User: My target is a bacterial PIN domain-containing protein, possibly one domain of a longer chain.

Target sequence: MIYFLDTSYLVALTHSRDQFHQEAVSISKTLIQPIRLVTTSAVLMEFANMLSSPHLRGKAFNYIQLLKNDIHTEIVCVSEEQFESGLIMFGKYHDKEWGLVDCLSFLVMKEKGITLALTSDDHFEQAGFTTLLQL

Starting minibinder sequence: MTRRERAKEAFRELMEEIDPDATFLQVMGLVIEILEEFGFDDDDFFDADDFKGSGGKDFLYAFIYLNDDDQ

Folding the sequences together gives this model.
Amino acid sequence: MIYFLDTSYLVALTHSRDQFHQEAVSISKTLIQPIRLVTTSAVLMEFANMLSSPHLRGKAFNYIQLLKNDIHTEIVCVSEEQFESGLIMFGKYHDKEWGLVDCLSFLVMKEKGITLALTSDDHFEQAGFTTLLQL
Amino acid sequence: MTRRERAKEAFRELMEEIDPDATFLQVMGLVIEILEEFGFDDDDFFDADDFKGSGGKDFLYAFIYLNDDDQ
Repeated sequence: MIYFLDTSYLVALTHSRDQFHQEAVSISKTLIQPIRLVTTSAVLMEFANMLSSPHLRGKAFNYIQLLKNDIHTEIVCVSEEQFESGLIMFGKYHDKEWGLVDCLSFLVMKEKGITLALTSDDHFEQAGFTTLLQL
Repeated sequence: MTRRERAKEAFRELMEEIDPDATFLQVMGLVIEILEEFGFDDDDFFDADDFKGSGGKDFLYAFIYLNDDDQ
């Protein structure tokens, strides 16, 4: 199975007071091989920015380094072409609150045929994907 | 034993039992569960400079290095 790893899942897993924390911990323990994770450089930048405070930045640094070194995780470096396509999607859907990072995530998922997202963000479900943190 | 020493023992046991091919998320979930079982929180989980290397086992090694209080 291939899962897309979103910012909100990383936050849920790593922040003990997140409303989805216990669910994220429980699900993460069940994600045994053969699985593959896909995320983007944009997701990791968003995650790092959210944990920029002096008390949290070491945690963000550690998690990003561990993801970069994990053989079961692919980090898609957003290309110029992907950025332009994401920006077009971002501008097209006037009735959605999809951020640009979401749009880039949806593009990568479509390009790779990924339908499962580790996220608590209902935007992924709105885009037609199956989400794991919404019980 | 102190709670830190008990947690370190639990991490060592995890390192011995865990599949060398365990996924990032599986390892993270198990590590976070141990930290919470022994009463550690987000502030206890930031000692990045003690970590070296890469891969699954190096990941667990990174979490074994909790800062010791004065004994």

What is the site like?

Reply: It is mostly helical. Target residues Tyr9, Leu13, Leu31, Leu37, Tyr63, Leu66 and Leu67 offer hydrophobic surface, alongside polar residues such as Ser16, Lys29, Asn62 and His72. The binder meets it mainly through its second helix and the flanking loops. All structures and outcomes here are computed predictions, unverified by measurement.

User: Does L25F/F63Y in the binder sacrifice binding strength?

Reply: Yes, predicted strength drops. Binder Leu25, in helix 2, nestles against target Tyr9, Ser28, Leu31 and Leu37, while binder Phe63, in helix 3, has no lasting contact. The variant cannot be placed reliably on the target. A rigid ring may be too bulky at position 25, but the two substitutions are not separated.

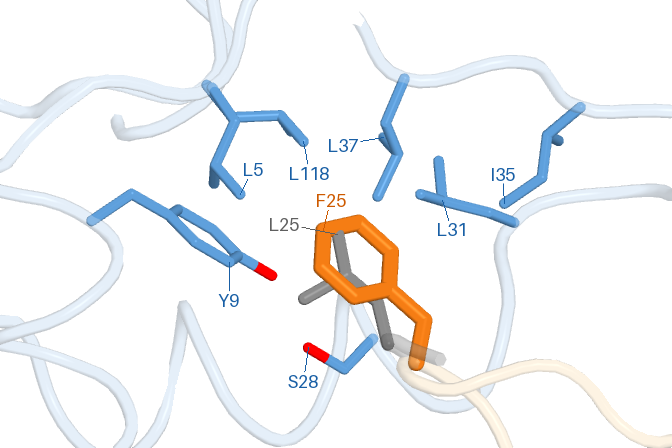
L25F near target Tyr9, Ser28, Leu31 and Leu37, with the old side chain gray, the new one orange and target residues blue. Throughout, dashed lines are the polar contacts of just the one model drawn; only those that persist from model to model count as bonds in the text.

User: Describe how the D42S variant binds compared with the current lead, still the starting design.

Reply: It is predicted to bind more weakly. Asp42, in a binder loop, hydrogen-bonds to target His15 and Ser16, and with serine no dependable binding arrangement emerges. The shorter, neutral side chain may fail to maintain the loop's polar attachment.

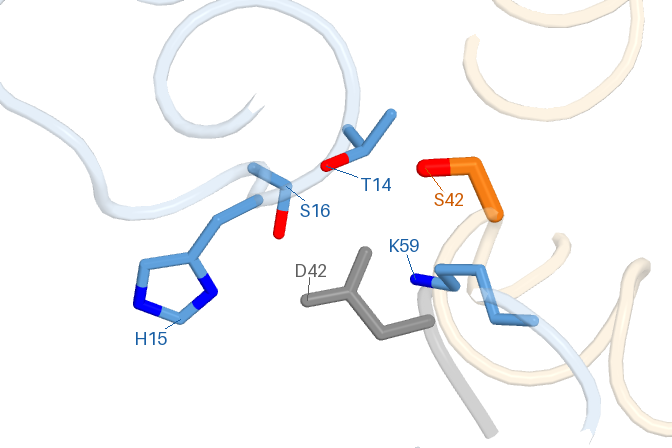
D42S laid onto the earlier design's pose, near target His15, Ser16 and Lys59.

User: I need a binder at least as good as the current lead. Does F51N clear that bar?

Reply: No, it is predicted to fall short. The binder's loop residue Phe51 rests against target Asn62, whereas the asparagine variant has no clear placement. The ring may support the interface or the loop's own shape, which a small amide could do less well.

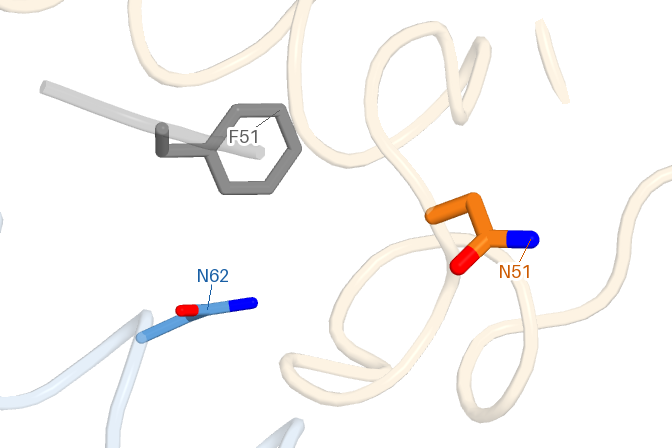
F51N laid onto the earlier design's pose, beside target Asn62.

User: Does T23P/Q26R/D58E give up binding strength?

Reply: No, predicted strength improves, and this becomes the current lead. Just before helix 2, binder Thr23 hydrogen-bonds to the backbone of target Leu31 and touches Ile35. Proline gives up that bond but lies against target Ile35 and His72. Binder Gln26 makes a backbone hydrogen bond with target Ser28; arginine instead bonds to the backbone of target Lys29 and adds Leu31 to its contacts with Lys29 and Ile32. Binder position 58 stays unengaged.

Elsewhere, binder Phe24 gains a backbone bond to target Asp70, binder Leu25 trades target Tyr9 and Ser28 for Leu5, and binder Asp42 loses a bond to target His15. Proline's rigidity and arginine's reach may help, but neither can be credited alone.

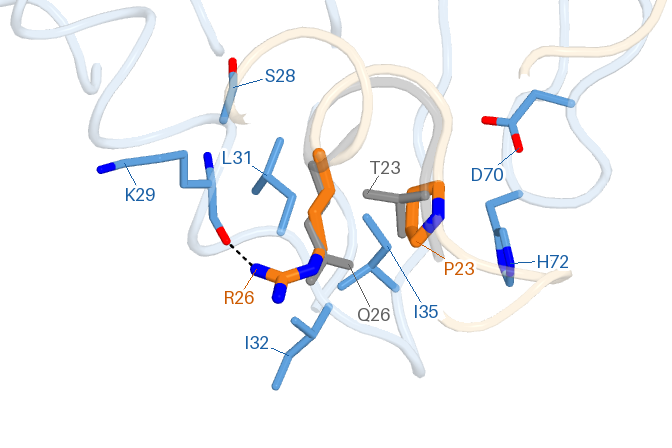
T23P and Q26R among target Lys29, Leu31, Ile32, Ile35 and His72.

User: How does E9I/S54E bind compared with the current lead?

Reply: About equally well in the model, so the lead stays. Neither binder position 9, in helix 1, nor loop position 54 consistently touches the target before or after, which may explain why both tolerate a change of charge.

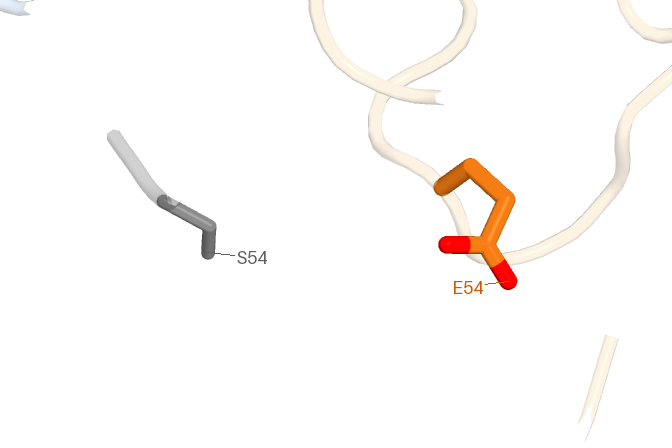
S54E, with the old binder laid onto the new pose and no target residue close enough to draw.

User: Does F51N, made in this lead, at least match it?

Reply: No, predicted binding is weaker. Here neither phenylalanine nor asparagine holds a contact with the target, although binder Phe46 newly meets target Tyr63. Direct contacts do not explain the loss; an effect on loop shape would fit both F51N results.

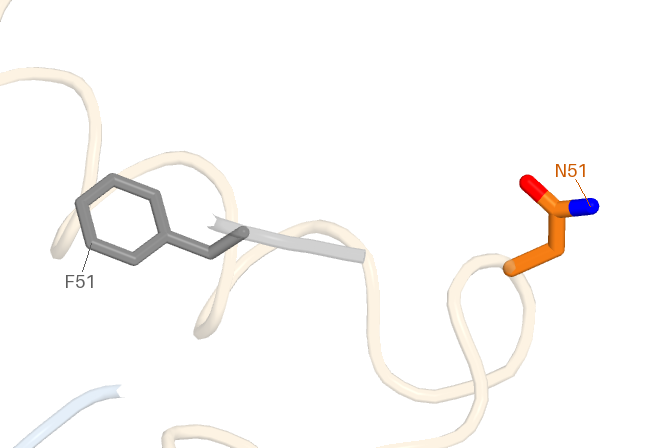
F51N, with the old binder laid onto the new pose and no target residue within drawing range.

User: Does L25V cost binding strength?

Reply: Yes, the predicted loss is large. Binder Leu25 reaches target Leu5, Leu31 and Leu37, and the valine variant finds no convincing fit. Valine is shorter, branches nearer the backbone and is less suited to helices, so it probably fills this hydrophobic pocket poorly.

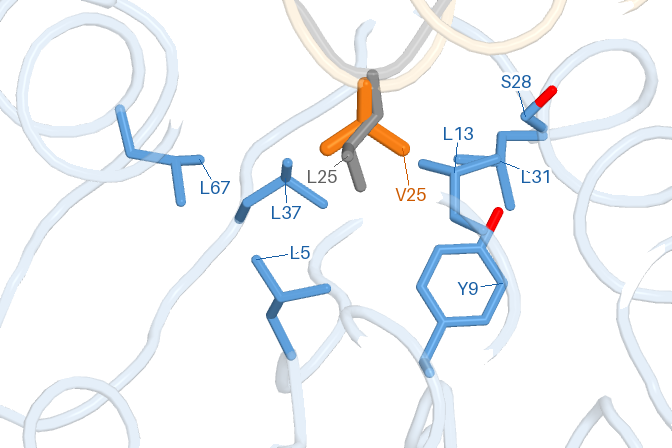
L25V surrounded by target Leu5, Tyr9, Leu13, Leu31 and Leu37.

User: Describe how D19H/P23T/R26T binds relative to the current lead.

Reply: It is expected to bind more weakly. In the lead, binder loop residue Asp19 hydrogen-bonds to target Gln33, binder Pro23 touches target Ile35 and His72, and binder Arg26 bonds to the backbone of target Lys29. The variant's placement is uncertain. Disturbing these neighboring attachments together may loosen this edge, though their individual shares are unknown.

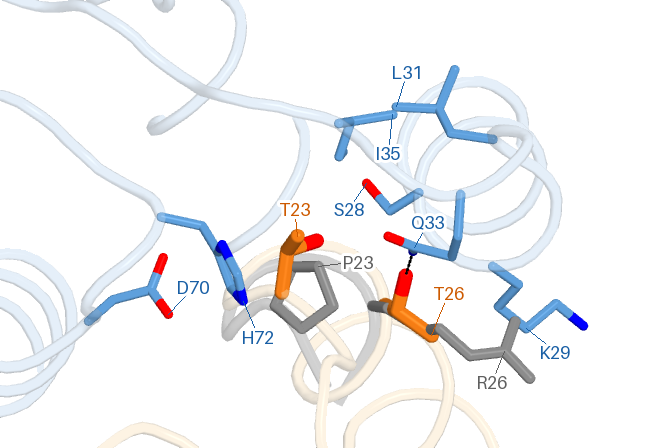
P23T and R26T near target Lys29, Gln33, Ile35 and His72.

User: Is L25M/F46E at least as good as the current lead?

Reply: No, it falls short in the prediction. Binder Met25 keeps target Leu5, Leu31 and Leu37 and adds Leu13, while binder Asp21 gains a backbone bond to target Gln33. Binder loop position 46 has no regular partner either way. The added contacts do not account for a loss; methionine's flexibility or the new loop charge might.

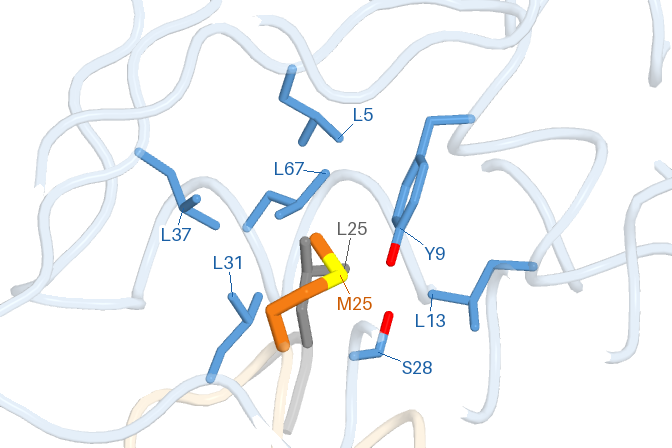
L25M amid target Leu5, Leu13, Leu31 and Leu37.

User: Does L30F/I32A/F51E sacrifice binding strength?

Reply: Yes, predicted strength falls sharply. On helix 2, binder Leu30 leans on target Lys29 and binder Ile32 on target Leu13 and Val25, while binder Phe51 lacks a stable partner. The variant yields no trustworthy complex. Alanine probably leaves hydrophobic surface uncovered, but either other substitution could contribute.

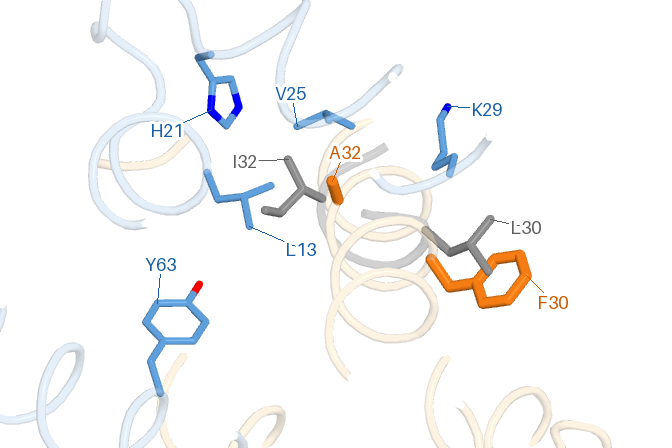
I32A and L30F near target Leu13, Val25 and Lys29.

User: How does R26S/G29S compare with the current lead?

Reply: It is predicted to bind far more weakly. Binder Arg26 lies along target Lys29, Leu31 and Ile32, and binder Gly29, a helical turn later, just grazes target Val25, Ser28 and Lys29. The new contacts cannot be assigned reliably. Serine may be too short at position 26, too large at 29, or both.

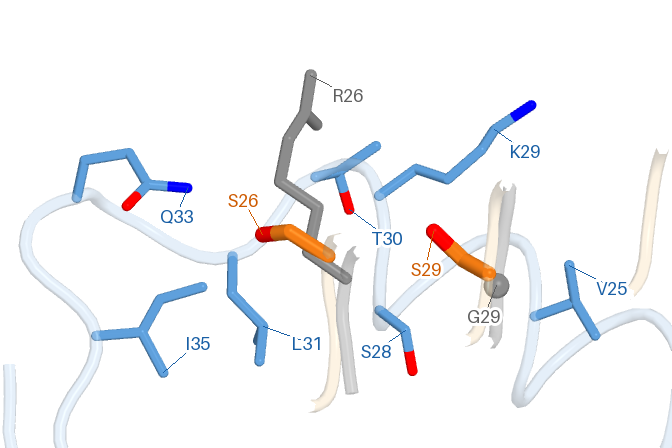
R26S and G29S facing target Val25, Ser28, Lys29 and Leu31.

User: I need to match the current lead or better. Does F24L/G56T manage that?

Reply: Yes, it is predicted to surpass it and becomes the current lead. Early in helix 2, binder Leu24 retains phenylalanine's contacts with target Leu66, Leu67 and Asp70, including the backbone bond, but loses Tyr63. Binder Leu25 regains target Tyr9. Binder position 56, in helix 3, makes no persistent contact as either residue. These contacts do not reveal which substitution helps.

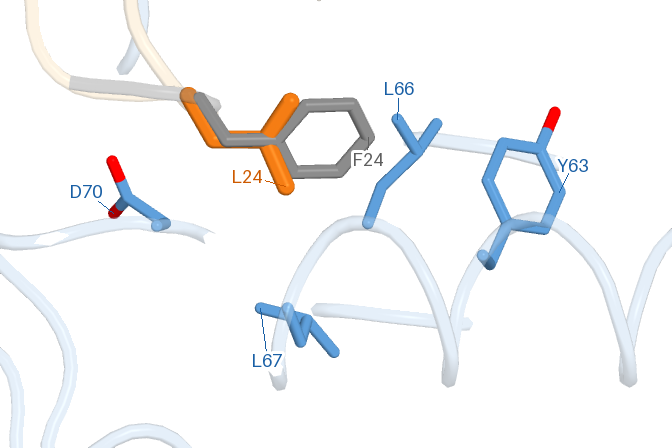
F24L beside target Tyr63, Leu66, Leu67 and Asp70.

User: Does L30A/E33Y/Y65L give up binding strength?

Reply: Yes, modelled binding weakens. Binder Leu30 and Glu33 both press against target Lys29, with glutamate forming a salt bridge. Alanine hardly reaches that lysine, and tyrosine touches target Val25 and Lys29 without pairing the charge. Binder position 65, in helix 3, remains unengaged. The loop before helix 2 also loses hold of target His72, and bonds to target Gln33 through binder Asp21 instead of Asp19. A poorer grip on the lysine is one plausible cause.

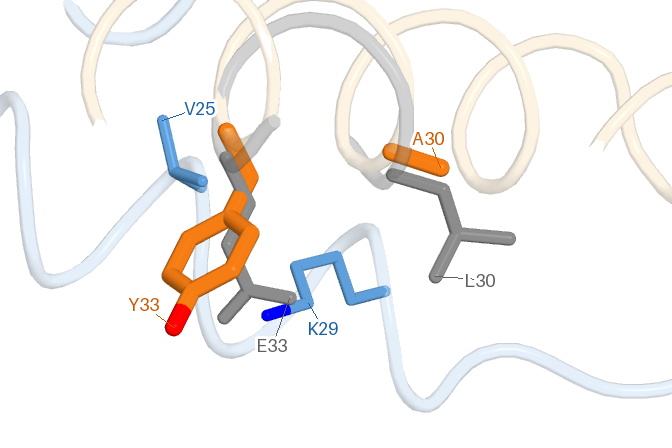
E33Y and L30A next to target Val25 and Lys29.

User: Describe how L60F binds compared with the current lead.

Reply: Predicted binding is about the same, so the lead is kept. Neither side chain at this helix 3 position steadily engages the target, which may explain the tolerance. Binder Leu25 loses target Tyr9 without evident cost.

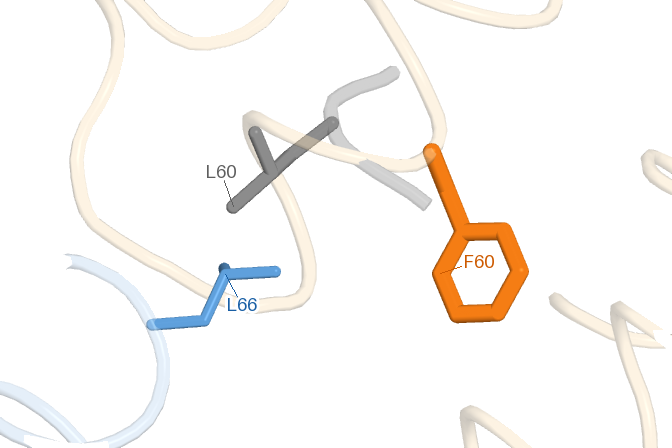
L60F with target Leu66.

User: Does R26Q/D42A clear the bar set by the current lead?

Reply: Yes, it roughly matches it in the model, though it is not carried forward. Binder Gln26 still touches target Lys29 and Ile32 but loses Leu31 and the bond to the lysine's backbone. Binder Ala42 drops aspartate's bonds to target His15, Ser16 and Lys59. However, binder Asp41 now bonds to target Ser16, and binder Asp43 to target His15. Neighboring aspartates appear to compensate, although D42S suggests that such rescue is not assured.

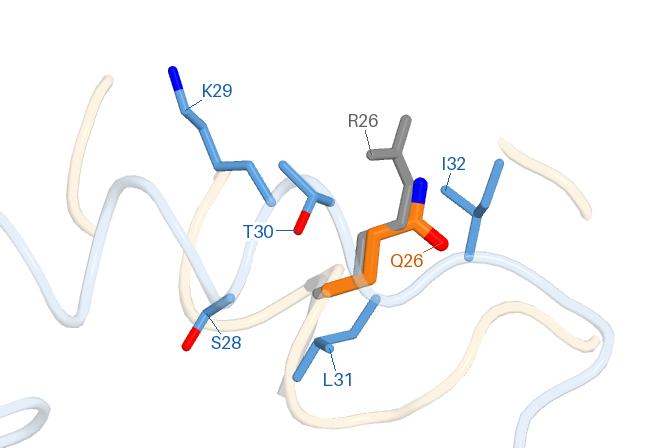
R26Q alongside target Lys29, Leu31 and Ile32.

User: Does L24F sacrifice binding strength?

Reply: No, predicted strength improves greatly, making this the current lead. Binder Phe24 keeps target Leu66, Leu67 and Asp70 and recovers Tyr63, so the larger ring probably covers this patch better. Binder Leu25 also gains target Leu13, and binder Ala48 forms a backbone bond to target Asn62. Only G56T now separates this design from the T23P/Q26R/D58E lead, suggesting that threonine drives the earlier F24L/G56T gain, for reasons its contacts do not show.

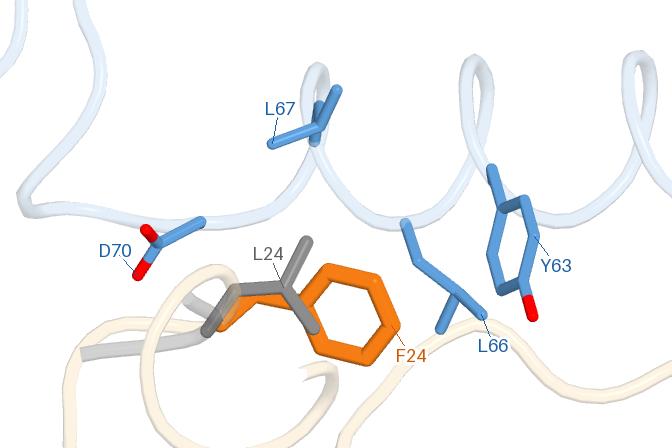
L24F beside target Tyr63, Leu66, Leu67 and Asp70.

User: How does D50V bind relative to the current lead?

Reply: Far more weakly, by prediction. Neither residue at this loop position holds onto the target, but binder Ala48 and Ser54 lose their backbone bonds to target Asn62 and Asn69. Instead, binder Ser54 simply touches target Asn69, binder Phe46 meets target Asn62, and binder Asp43 forms a salt bridge with target Lys59. Aspartate may favor a loop shape that valine disrupts.

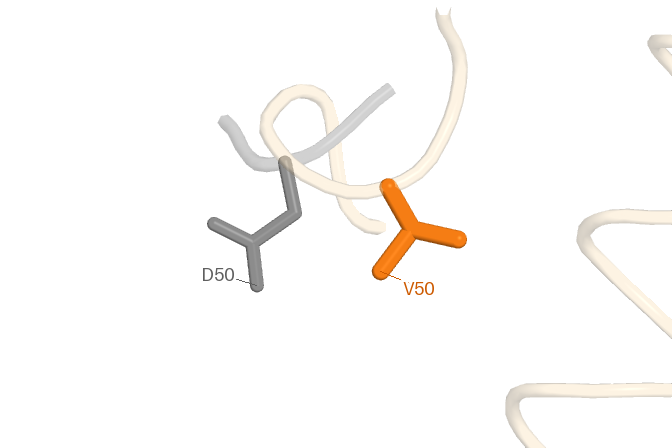
D50V, with no target residue near enough to draw.

User: Is F46L/D50V/G53A at least as good as the current lead?

Reply: No, it is predicted to fall far short. None of these loop positions has a firm target contact beforehand, and afterward only binder Ala53 brushes target Leu66. Target Tyr63 contacts binder Phe51 instead of Phe24, and binder Ala48 loses target Gly58 and Asn62. D50V alone causes a large predicted loss, so it may suffice to explain this one.

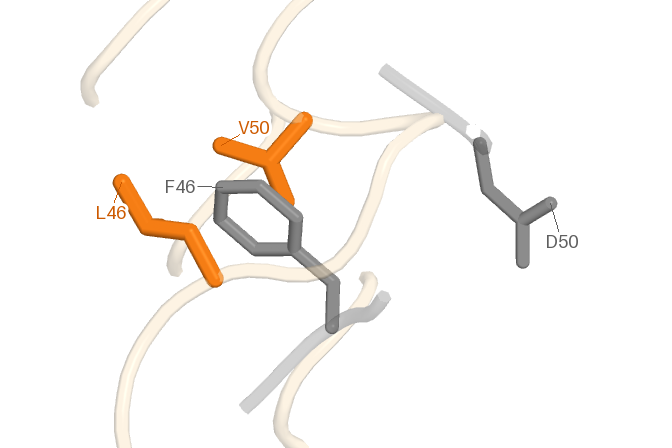
F46L and D50V, with no target residue in drawing range.

User: Which design is best overall?

Reply: The one carrying T23P/Q26R/G56T/D58E. It is predicted to bind far better than the start, with a confidently modelled interface.

Final sequence: MTRRERAKEAFRELMEEIDPDAPFLRVMGLVIEILEEFGFDDDDFFDADDFKGSGTKEFLYAFIYLNDDDQ

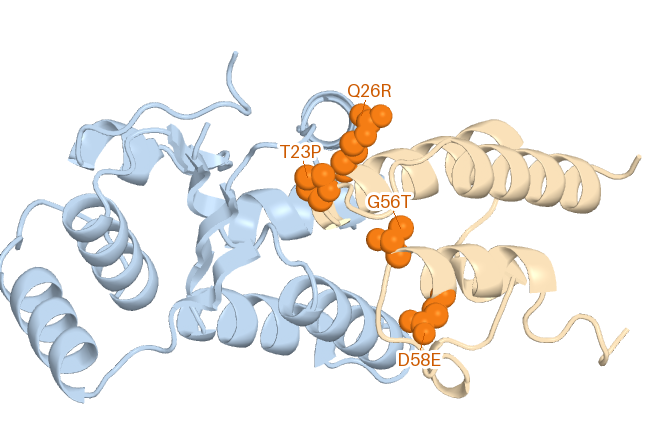
The final complex, with the target pale blue, the binder pale orange and side chains that differ from the start as orange spheres.

User: What does this target want from a binder?

Reply: The predictions favor a hydrophobic face on binder helix 2: aromatic Phe24 against target Tyr63, Leu66 and Leu67, leucine at binder position 25 against target Leu31 and Leu37, and binder Met28 and Ile32 over target Leu13. Around target Lys29, they favor binder Leu30, acidic Glu33, tiny Gly29 and a long polar residue at 26, though that evidence comes from combined substitutions. Binder Pro23 and the acidic loop around Asp42 secure the edges.

They disfavor valine at binder position 25, and variants carrying phenylalanine or methionine there also fare worse. Finally, they favor keeping binder Asp50, Phe51 and Thr56, so avoid assuming that a residue with little direct contact is free to change.